# Shaping a minibinder for a DUF2267 protein

A tryptophan on one helix is the bulkiest landmark of this site on the target, a DUF2267 domain-containing protein. Around it lie charged helical surfaces and a short, leucine-rich turn of helix flanked by loops. The binder is a 64-residue helical miniprotein. All structures and outcomes here come from comparing computed models, not from measurement.

Target sequence: MRWDAFLEQVQERGQYATPQEAERSARTVLALLGAHLVGEVRAELAARLPETFAVILLNPLQATEPLSPERFVRATAAWIEGATERTAAWDVSAVLSVAADAAGEDLTHRILLQLPPGYDLLFGHPET

Starting binder: MSAEEILAKAEELERGVDKILAKRKNKAAELHKRQLQMIRAEPGKHKELAERLLSMIAGFIKSQ

In silico complex, binder last:
Amino acid sequence: MRWDAFLEQVQERGQYATPQEAERSARTVLALLGAHLVGEVRAELAARLPETFAVILLNPLQATEPLSPERFVRATAAWIEGATERTAAWDVSAVLSVAADAAGEDLTHRILLQLPPGYDLLFGHPET
Amino acid sequence: MSAEEILAKAEELERGVDKILAKRKNKAAELHKRQLQMIRAEPGKHKELAERLLSMIAGFIKSQ
């Protein structure tokens, strides 16, 4: 997916006033997601994203224990200046849902298998 | 919140999101509708996360 198309979708989905806000959220959320993914799944997701965000995924934050979806939202709030836990849920949902669109159904399912239970709610990826 | 309260709130918020979608295409509203449907399917599962998403979606509706 091209940089401008990915960022435009993030901006639209998160209703960000500026592309710069959308980019900041995308960088933070994808860096945290990359820290939870390993091997082929991480590489395949990176191949579906613009180069700038692919680099972020392939150079994940320092390894930590897997975060629950609730802790993922809290961690996002801590890394985005001016964010609250409520607004961070917004940022996480916007970015993860666009990443799932880029990944497609099969890869999104494989991503969810590497994550603790409940991330399907953040991705907005229902079974229907 | 109890599972019953979560379900009731999710149903209320889905009506609000549907009103937004009836007026115009809105990708954020489409995402939030999916999240609400998932919460309604299992309202007692991941209660803390569900409550946080309900708060987020209520704020989204108010901002529209």

At the start, the binder's helix 2 runs past the target's Arg13, Ser93 and Gly124, while helix 3 lies along Glu70, Glu85 and Trp90. Both reach the target's Leu121. Each step alters the working design, meaning the best so far. Changed residues are always the binder's, and the partners they contact are the target's.

## Step 1

Q: What does Met38Asn do to predicted affinity for the target?

A: It reduces it. Met38, on helix 2, lies across Asp120, Leu121 and the Gly124 to Pro126 loop. Asparagine keeps Leu121 and hydrogen-bonds to the His125 backbone, but gives up the other packing. One polar bond apparently cannot replace broad nonpolar coverage.

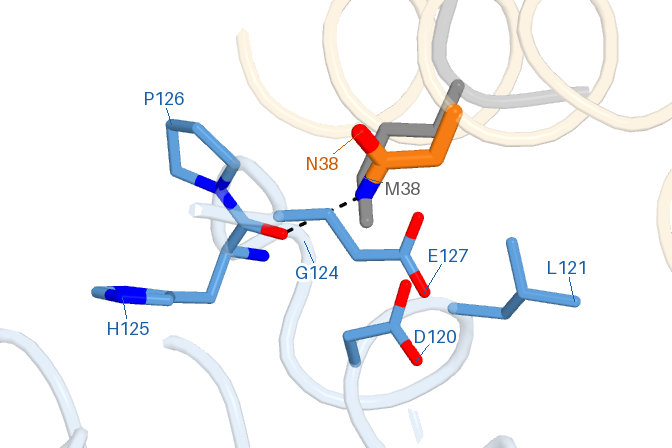
Met38Asn near the target's Leu121, His125 and Pro126, with the old side chain gray, the new one orange and target residues blue. Only one of the repeated predictions is pictured each time, with dashes for its possible hydrogen bonds; the text goes by what most predictions agree on, which may be fewer bonds.

## Step 2

Q: After Leu31Ser + Arg34Glu + Arg52His + Leu53His, is the binder predicted to attach better?

A: No, far less well. Previously Leu31 rested against Arg13, Ser93 and Ser97, Arg34 bonded to the Gly124 backbone, Arg52 paired with Glu85, and Leu53 touched Leu121. The variant cannot be placed reliably on the target. Making two leucines polar is a plausible cause, but no single change can be blamed.

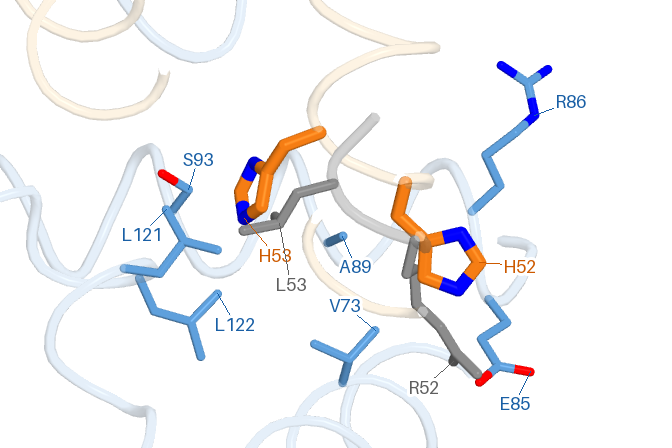
Arg52His and Leu53His with the target's Glu85, Ala89 and Leu121.

## Step 3

Q: Does Leu49Arg make the modelled binder stickier?

A: No, much less sticky. Leu49, on helix 3, nestles among Pro69, Glu70, Leu121 and Leu122. With arginine, no dependable binding arrangement emerges. Despite the nearby glutamate, this mostly nonpolar patch seems ill suited to a long, charged side chain.

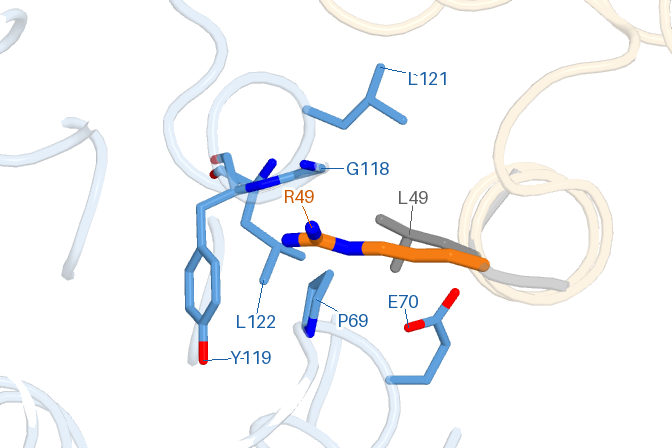
Leu49Arg, laid onto the earlier design's pose, beside the target's Pro69, Glu70, Leu121 and Leu122.

## Step 4

Q: How does Leu31Gly affect predicted affinity?

A: It reduces it sharply. In place of leucine's three partners, glycine only grazes Arg13, and the binder's nearby Lys27 and Ala28 lose Glu12 and Gln15. Removing the side chain probably leaves a gap, and glycine may also loosen helix 2.

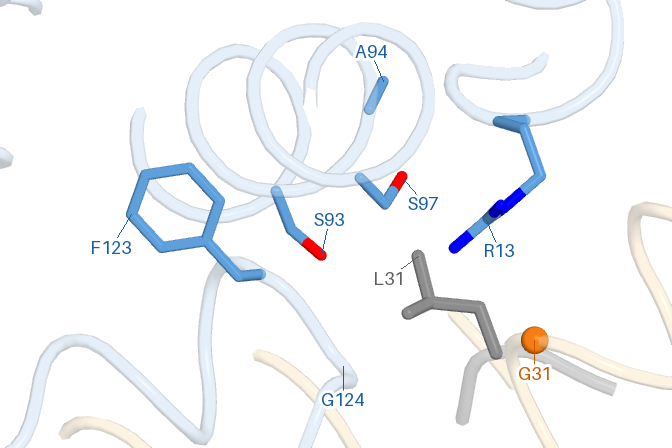
Leu31Gly facing the target's Arg13, Ser93 and Ser97.

## Step 5

Q: Is the binder expected to attach better after Lys47Glu?

A: Yes, better, and the change is kept. Neither residue at this position, early in helix 3, touches the target consistently, although the binder's neighboring His46 gains contact with Leu121. The effect may be indirect, and the contacts do not really explain it.

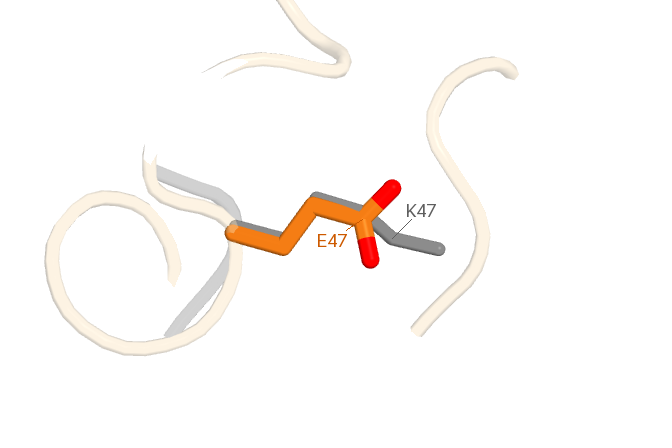
Lys47Glu, with no target residue close enough to draw.

## Step 6

Q: Is the binder predicted to be stickier with His32Phe + Met38Leu + Ala50Ser + Ser55Asp?

A: Yes, stickier, and all four join the working design. On helix 2, His32 had no lasting partner, whereas phenylalanine settles against Trp90. Leu38 keeps methionine's contacts except Asp120. On helix 3, Ser50 brushes Leu121, which alanine did not, and Asp55 only skims Arg86, where serine packed. The aromatic pairing is an attractive explanation, but its share cannot be separated.

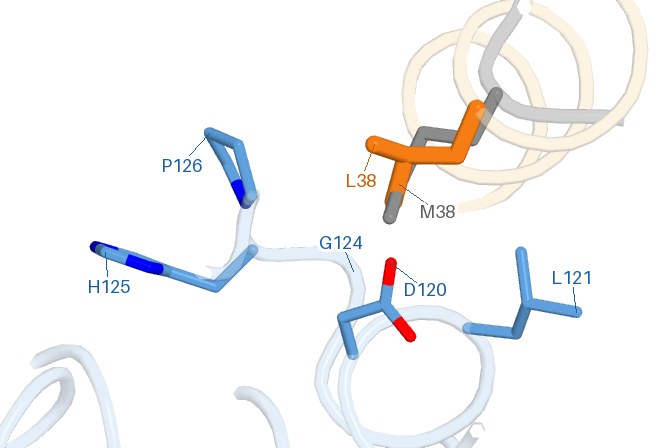
Met38Leu against the target's Leu121, Gly124, His125 and Pro126.

## Step 7

Q: What happens to computed affinity with Leu31Trp?

A: It falls steeply. Tryptophan retains Arg13, Ser93 and Ser97 and reaches Gly124 too, but the binder's Gln35 loses its hydrogen bond to Ser93. The large ring probably crowds its surroundings, so touching more need not mean fitting better.

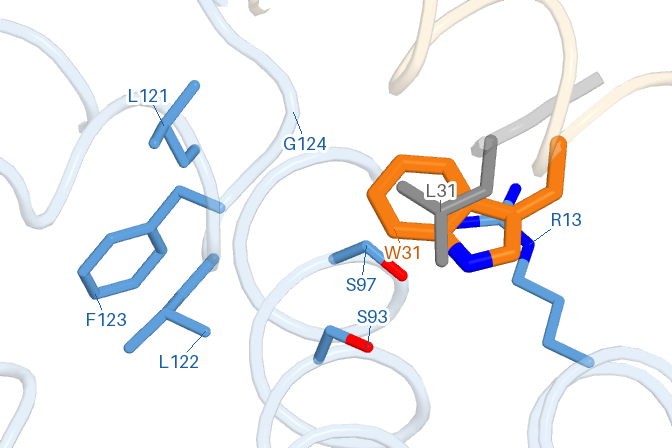
Leu31Trp among the target's Arg13, Ser93, Ser97 and Gly124.

## Step 8

Q: After Met56Tyr, does the modelled binder attach better?

A: No, far less well. Met56, on helix 3, lies against Ala89 and Trp90, while tyrosine holds only Trp90. A flexible methionine can presumably follow this surface in a way that a rigid ring cannot.

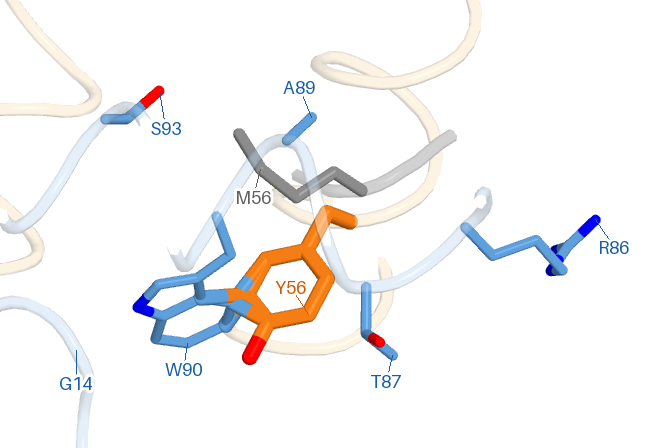
Met56Tyr beside the target's Ala89 and Trp90.

## Step 9

Q: Does Leu31Tyr make the binder stickier in the prediction?

A: No, much less sticky. Tyrosine keeps Arg13 and Ser97, adds Gly124, and hydrogen-bonds to Ser93 and the Leu122 backbone. Yet the binder's Lys27 and Ala28 come away from Glu12, Arg13 and Gln15. As with tryptophan, excess bulk seems to outweigh the new contacts.

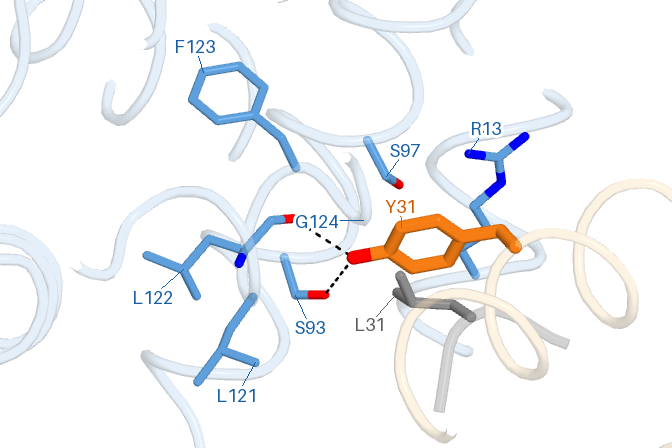
Leu31Tyr with the target's Arg13, Ser93, Ser97 and Leu122.

## Step 10

Q: What does Arg52Ile do to predicted affinity?

A: It raises it, and the change is carried forward. Arg52, on helix 3, touched Ala89 and formed a salt bridge with Glu85. Isoleucine instead packs against Glu70 and Glu85, while the binder's Leu49 gains a backbone hydrogen bond to Glu70 and its Ile39 meets Leu121. A compact side chain may seat the helix better, and it removes a positive charge from the vicinity of the target's Arg74.

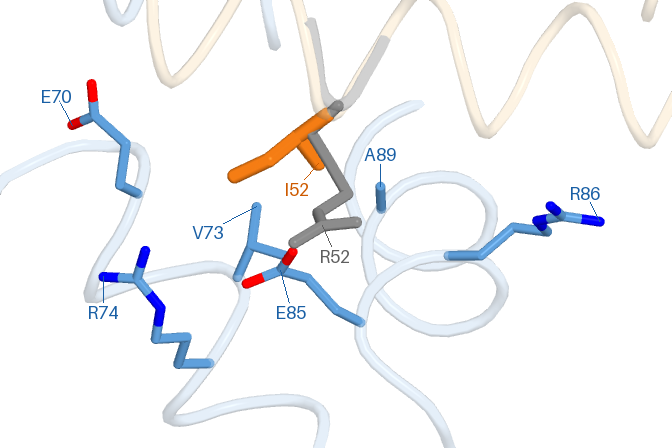
Arg52Ile near the target's Glu70, Arg74 and Glu85.

## Step 11

Q: With Lys27Ser + Ala28Gln + Leu38Glu + Asp55Asn, is the binder expected to attach better?

A: No, less well. Position 27 trades packing on Glu12 for a hydrogen bond to Arg13, and Gln28 adds hydrogen bonds to Arg13 and Gln15, which alanine only touched. Glu38 bonds to the Leu121 and His125 backbones, but loses Gly124 and Pro126 and approaches the like-charged Asp120. Asn55 gives up the salt bridge that Asp55 now makes with Arg86. A polar residue at 38 recalls step 1, though the cause is not isolated.

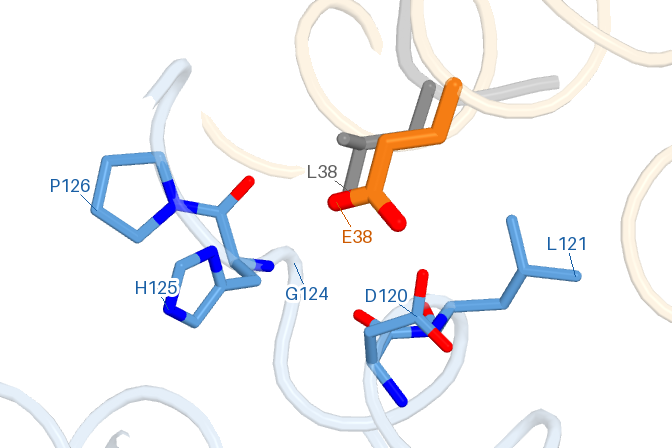
Leu38Glu near the target's Asp120, Leu121 and His125.

## Step 12

Q: Is the modelled binder stickier after Leu31Pro?

A: No, far less sticky. Leucine in the working design rests on Ser93 and Ser97, whereas proline touches Arg13 and Ser97. Proline is shorter and cannot donate a backbone hydrogen bond, so it likely both underfills the space and distorts helix 2.

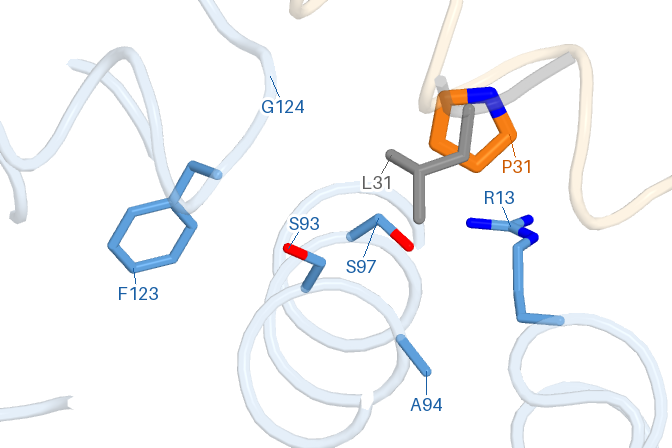
Leu31Pro opposite the target's Arg13, Ser93 and Ser97.

## Step 13

Q: How does Leu31Pro + Leu38Val + His46Leu + Leu53Met affect computed affinity?

A: It reduces it greatly. Pro31 again loses Ser93. Val38 gains Asp120 but drops Gly124 and His125. In the loop before helix 3, Leu46 exchanges Pro117 and Leu121 for Pro69, and Met53 adds Ser93 to its Leu121 contact. Proline alone produced a large loss, so little can be concluded about the other three.

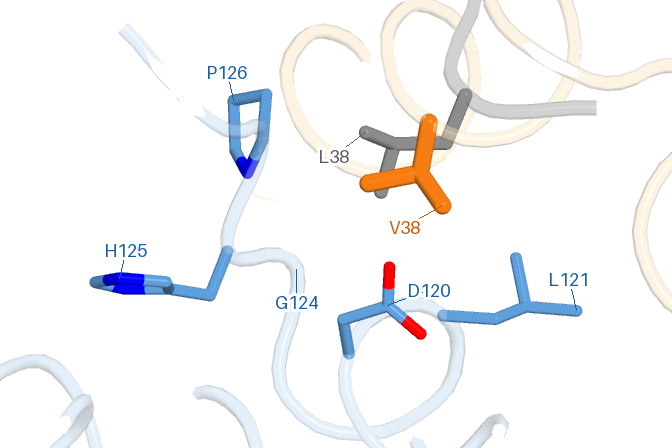
Leu38Val beside the target's Asp120, Leu121 and Pro126.

## Step 14

Q: After Lys27Glu + Leu49Ile + Asp55Asn + Met56Phe, is the binder predicted to attach better?

A: No, much less well. Glu27 gains a salt bridge to Arg13 but still lies against Glu12, now a like charge. Ile49 lets go of Gly118 and Leu121, Asn55 loses Arg86, and Phe56 adds Arg86 to methionine's partners. Altered shape at 49 and another ring at 56 are both suspects, and this step cannot distinguish them.

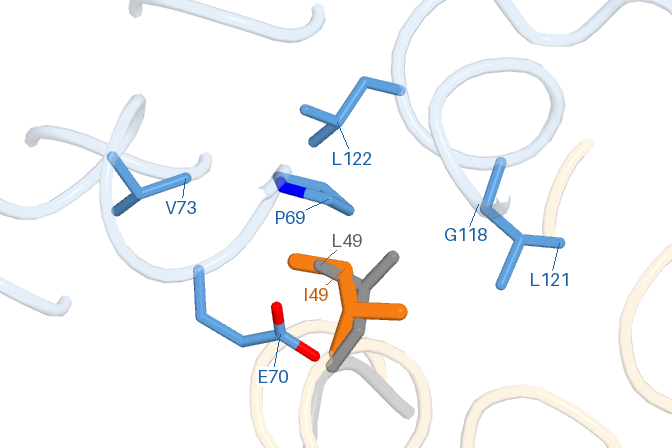
Leu49Ile among the target's Pro69, Glu70, Leu121 and Leu122.

## Step 15

Q: Does Leu49Phe make the binder stickier in the model?

A: No, less sticky. Phenylalanine preserves Pro69, Glu70, Leu121 and Leu122, but loses Gly118 and the backbone hydrogen bond to Glu70. It costs less than arginine did, suggesting that nonpolar character helps here while leucine's shape matters too.

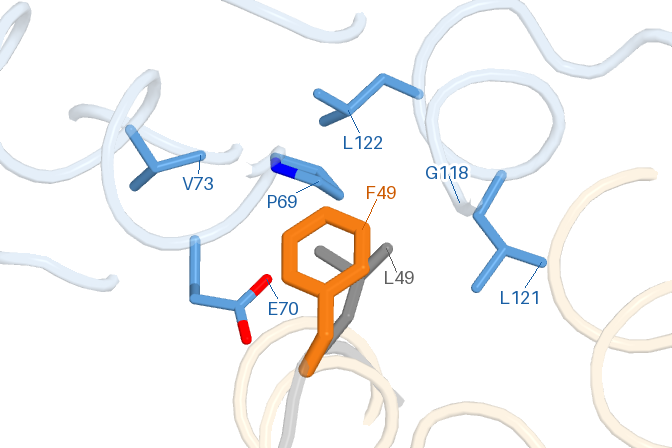
Leu49Phe with the target's Pro69, Glu70, Gly118 and Leu121.

## Step 16

Q: What does Lys27Met do to predicted affinity?

A: It leaves it about the same, so lysine stays. Both side chains lean on Glu12 from helix 2. Lysine's hydrocarbon stem, rather than its charge, probably supplies this contact.

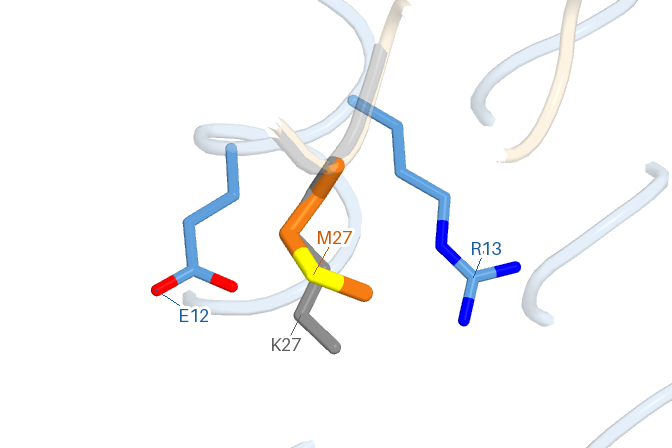
Lys27Met next to the target's Glu12 and Arg13.

## Step 17

Q: Is the binder expected to attach better after Glu42His + Glu51Thr + Ile52Arg + Asp55Ser?

A: No, far less well. Positions 42 and 51 have no stable partners before or after. Arg52 recovers its salt bridge to Glu85 but leaves Glu70 and sits near the positive Arg74, and Ser55 only grazes Arg86, aspartate's salt-bridge partner. The binder's Ile39 and Leu49 lose the contacts gained in step 10, which points toward the arginine without proving it responsible.

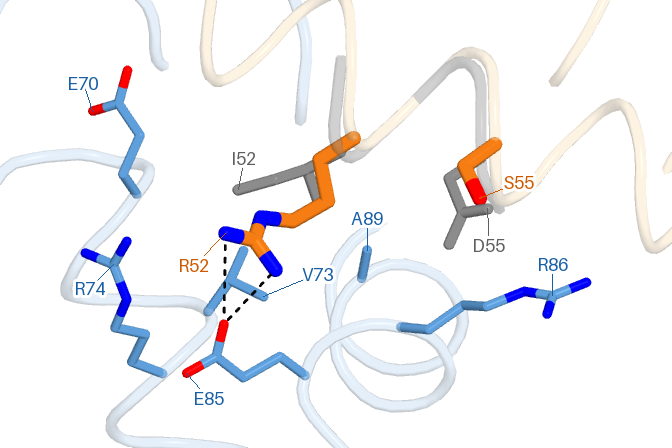
Ile52Arg and Asp55Ser near the target's Arg74, Glu85 and Arg86.

## Step 18

Q: Is the binder predicted to be stickier with Gln35Tyr?

A: No, much less sticky. From helix 2, Gln35 links Ser93 and the Leu121 backbone through hydrogen bonds. Tyrosine replaces these with wider packing and a bond to the Leu122 backbone. Glutamine's slim amide, able to donate and accept at once, seems better matched to this spot.

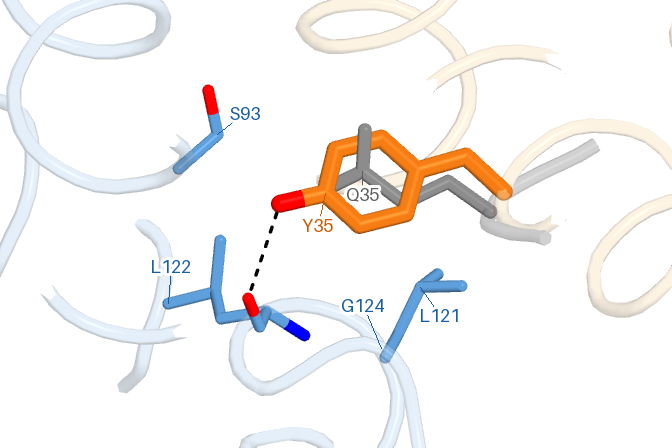
Gln35Tyr among the target's Ser93, Leu121, Leu122 and Gly124.

## Step 19

Q: How does Asp55Ser affect computed affinity?

A: It leaves it essentially unchanged, and aspartate stays. The salt bridge to Arg86 becomes a hydrogen bond, which apparently serves as well. This change alone is therefore unlikely to explain the loss in step 17.

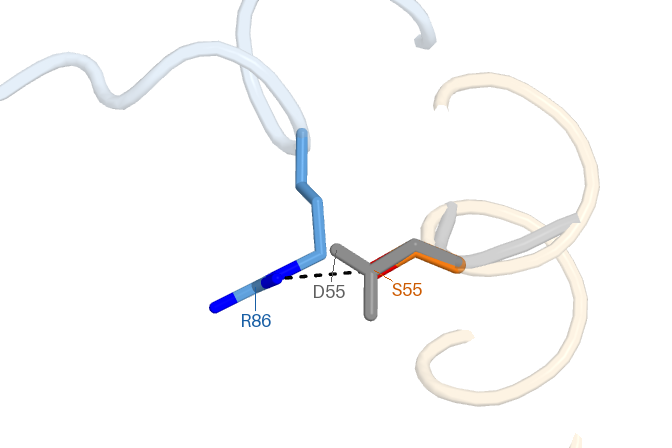
Asp55Ser facing the target's Arg86.

## What the target wants

The best design is the one from step 10, carrying His32Phe + Met38Leu + Lys47Glu + Ala50Ser + Arg52Ile + Ser55Asp. It is predicted to bind far better than the starting binder, with a confidently modelled interface.

Final binder: MSAEEILAKAEELERGVDKILAKRKNKAAELFKRQLQLIRAEPGKHEELSEILLDMIAGFIKSQ

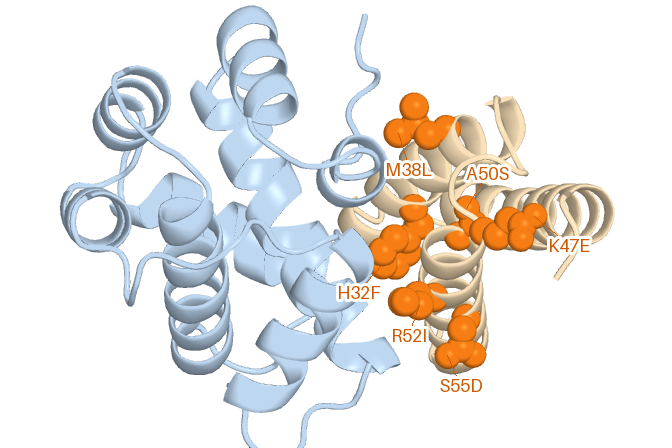
The final complex, with the target pale blue, the binder pale orange and side chains that differ from the start as orange spheres.

The predictions favor medium-sized nonpolar side chains at the heart of the interface. On helix 2, these are Leu31 against the target's Ser93 and Ser97, and leucine or methionine at 38 across Leu121 and the following loop. Between them, Gln35 supplies hydrogen bonds to Ser93 and the Leu121 backbone. On helix 3, they are Leu49 among the target's Pro69, Leu121 and Leu122, Ile52 between Glu70 and Glu85, and Met56 on Ala89 and Trp90.

The binder's Phe32 also meets Trp90, though it arrived only as part of a group, and Glu47 is favored for unclear reasons. At the edges, methionine at 27 and serine at 55 are tolerated.

The models argue against aromatic rings at binder positions 31, 35, 49 and 56, glycine or proline at 31, polar residues at 38, and arginine at 49 or 52. On this surface, they generally favor a well-fitting side chain over an extra hydrogen bond or salt bridge.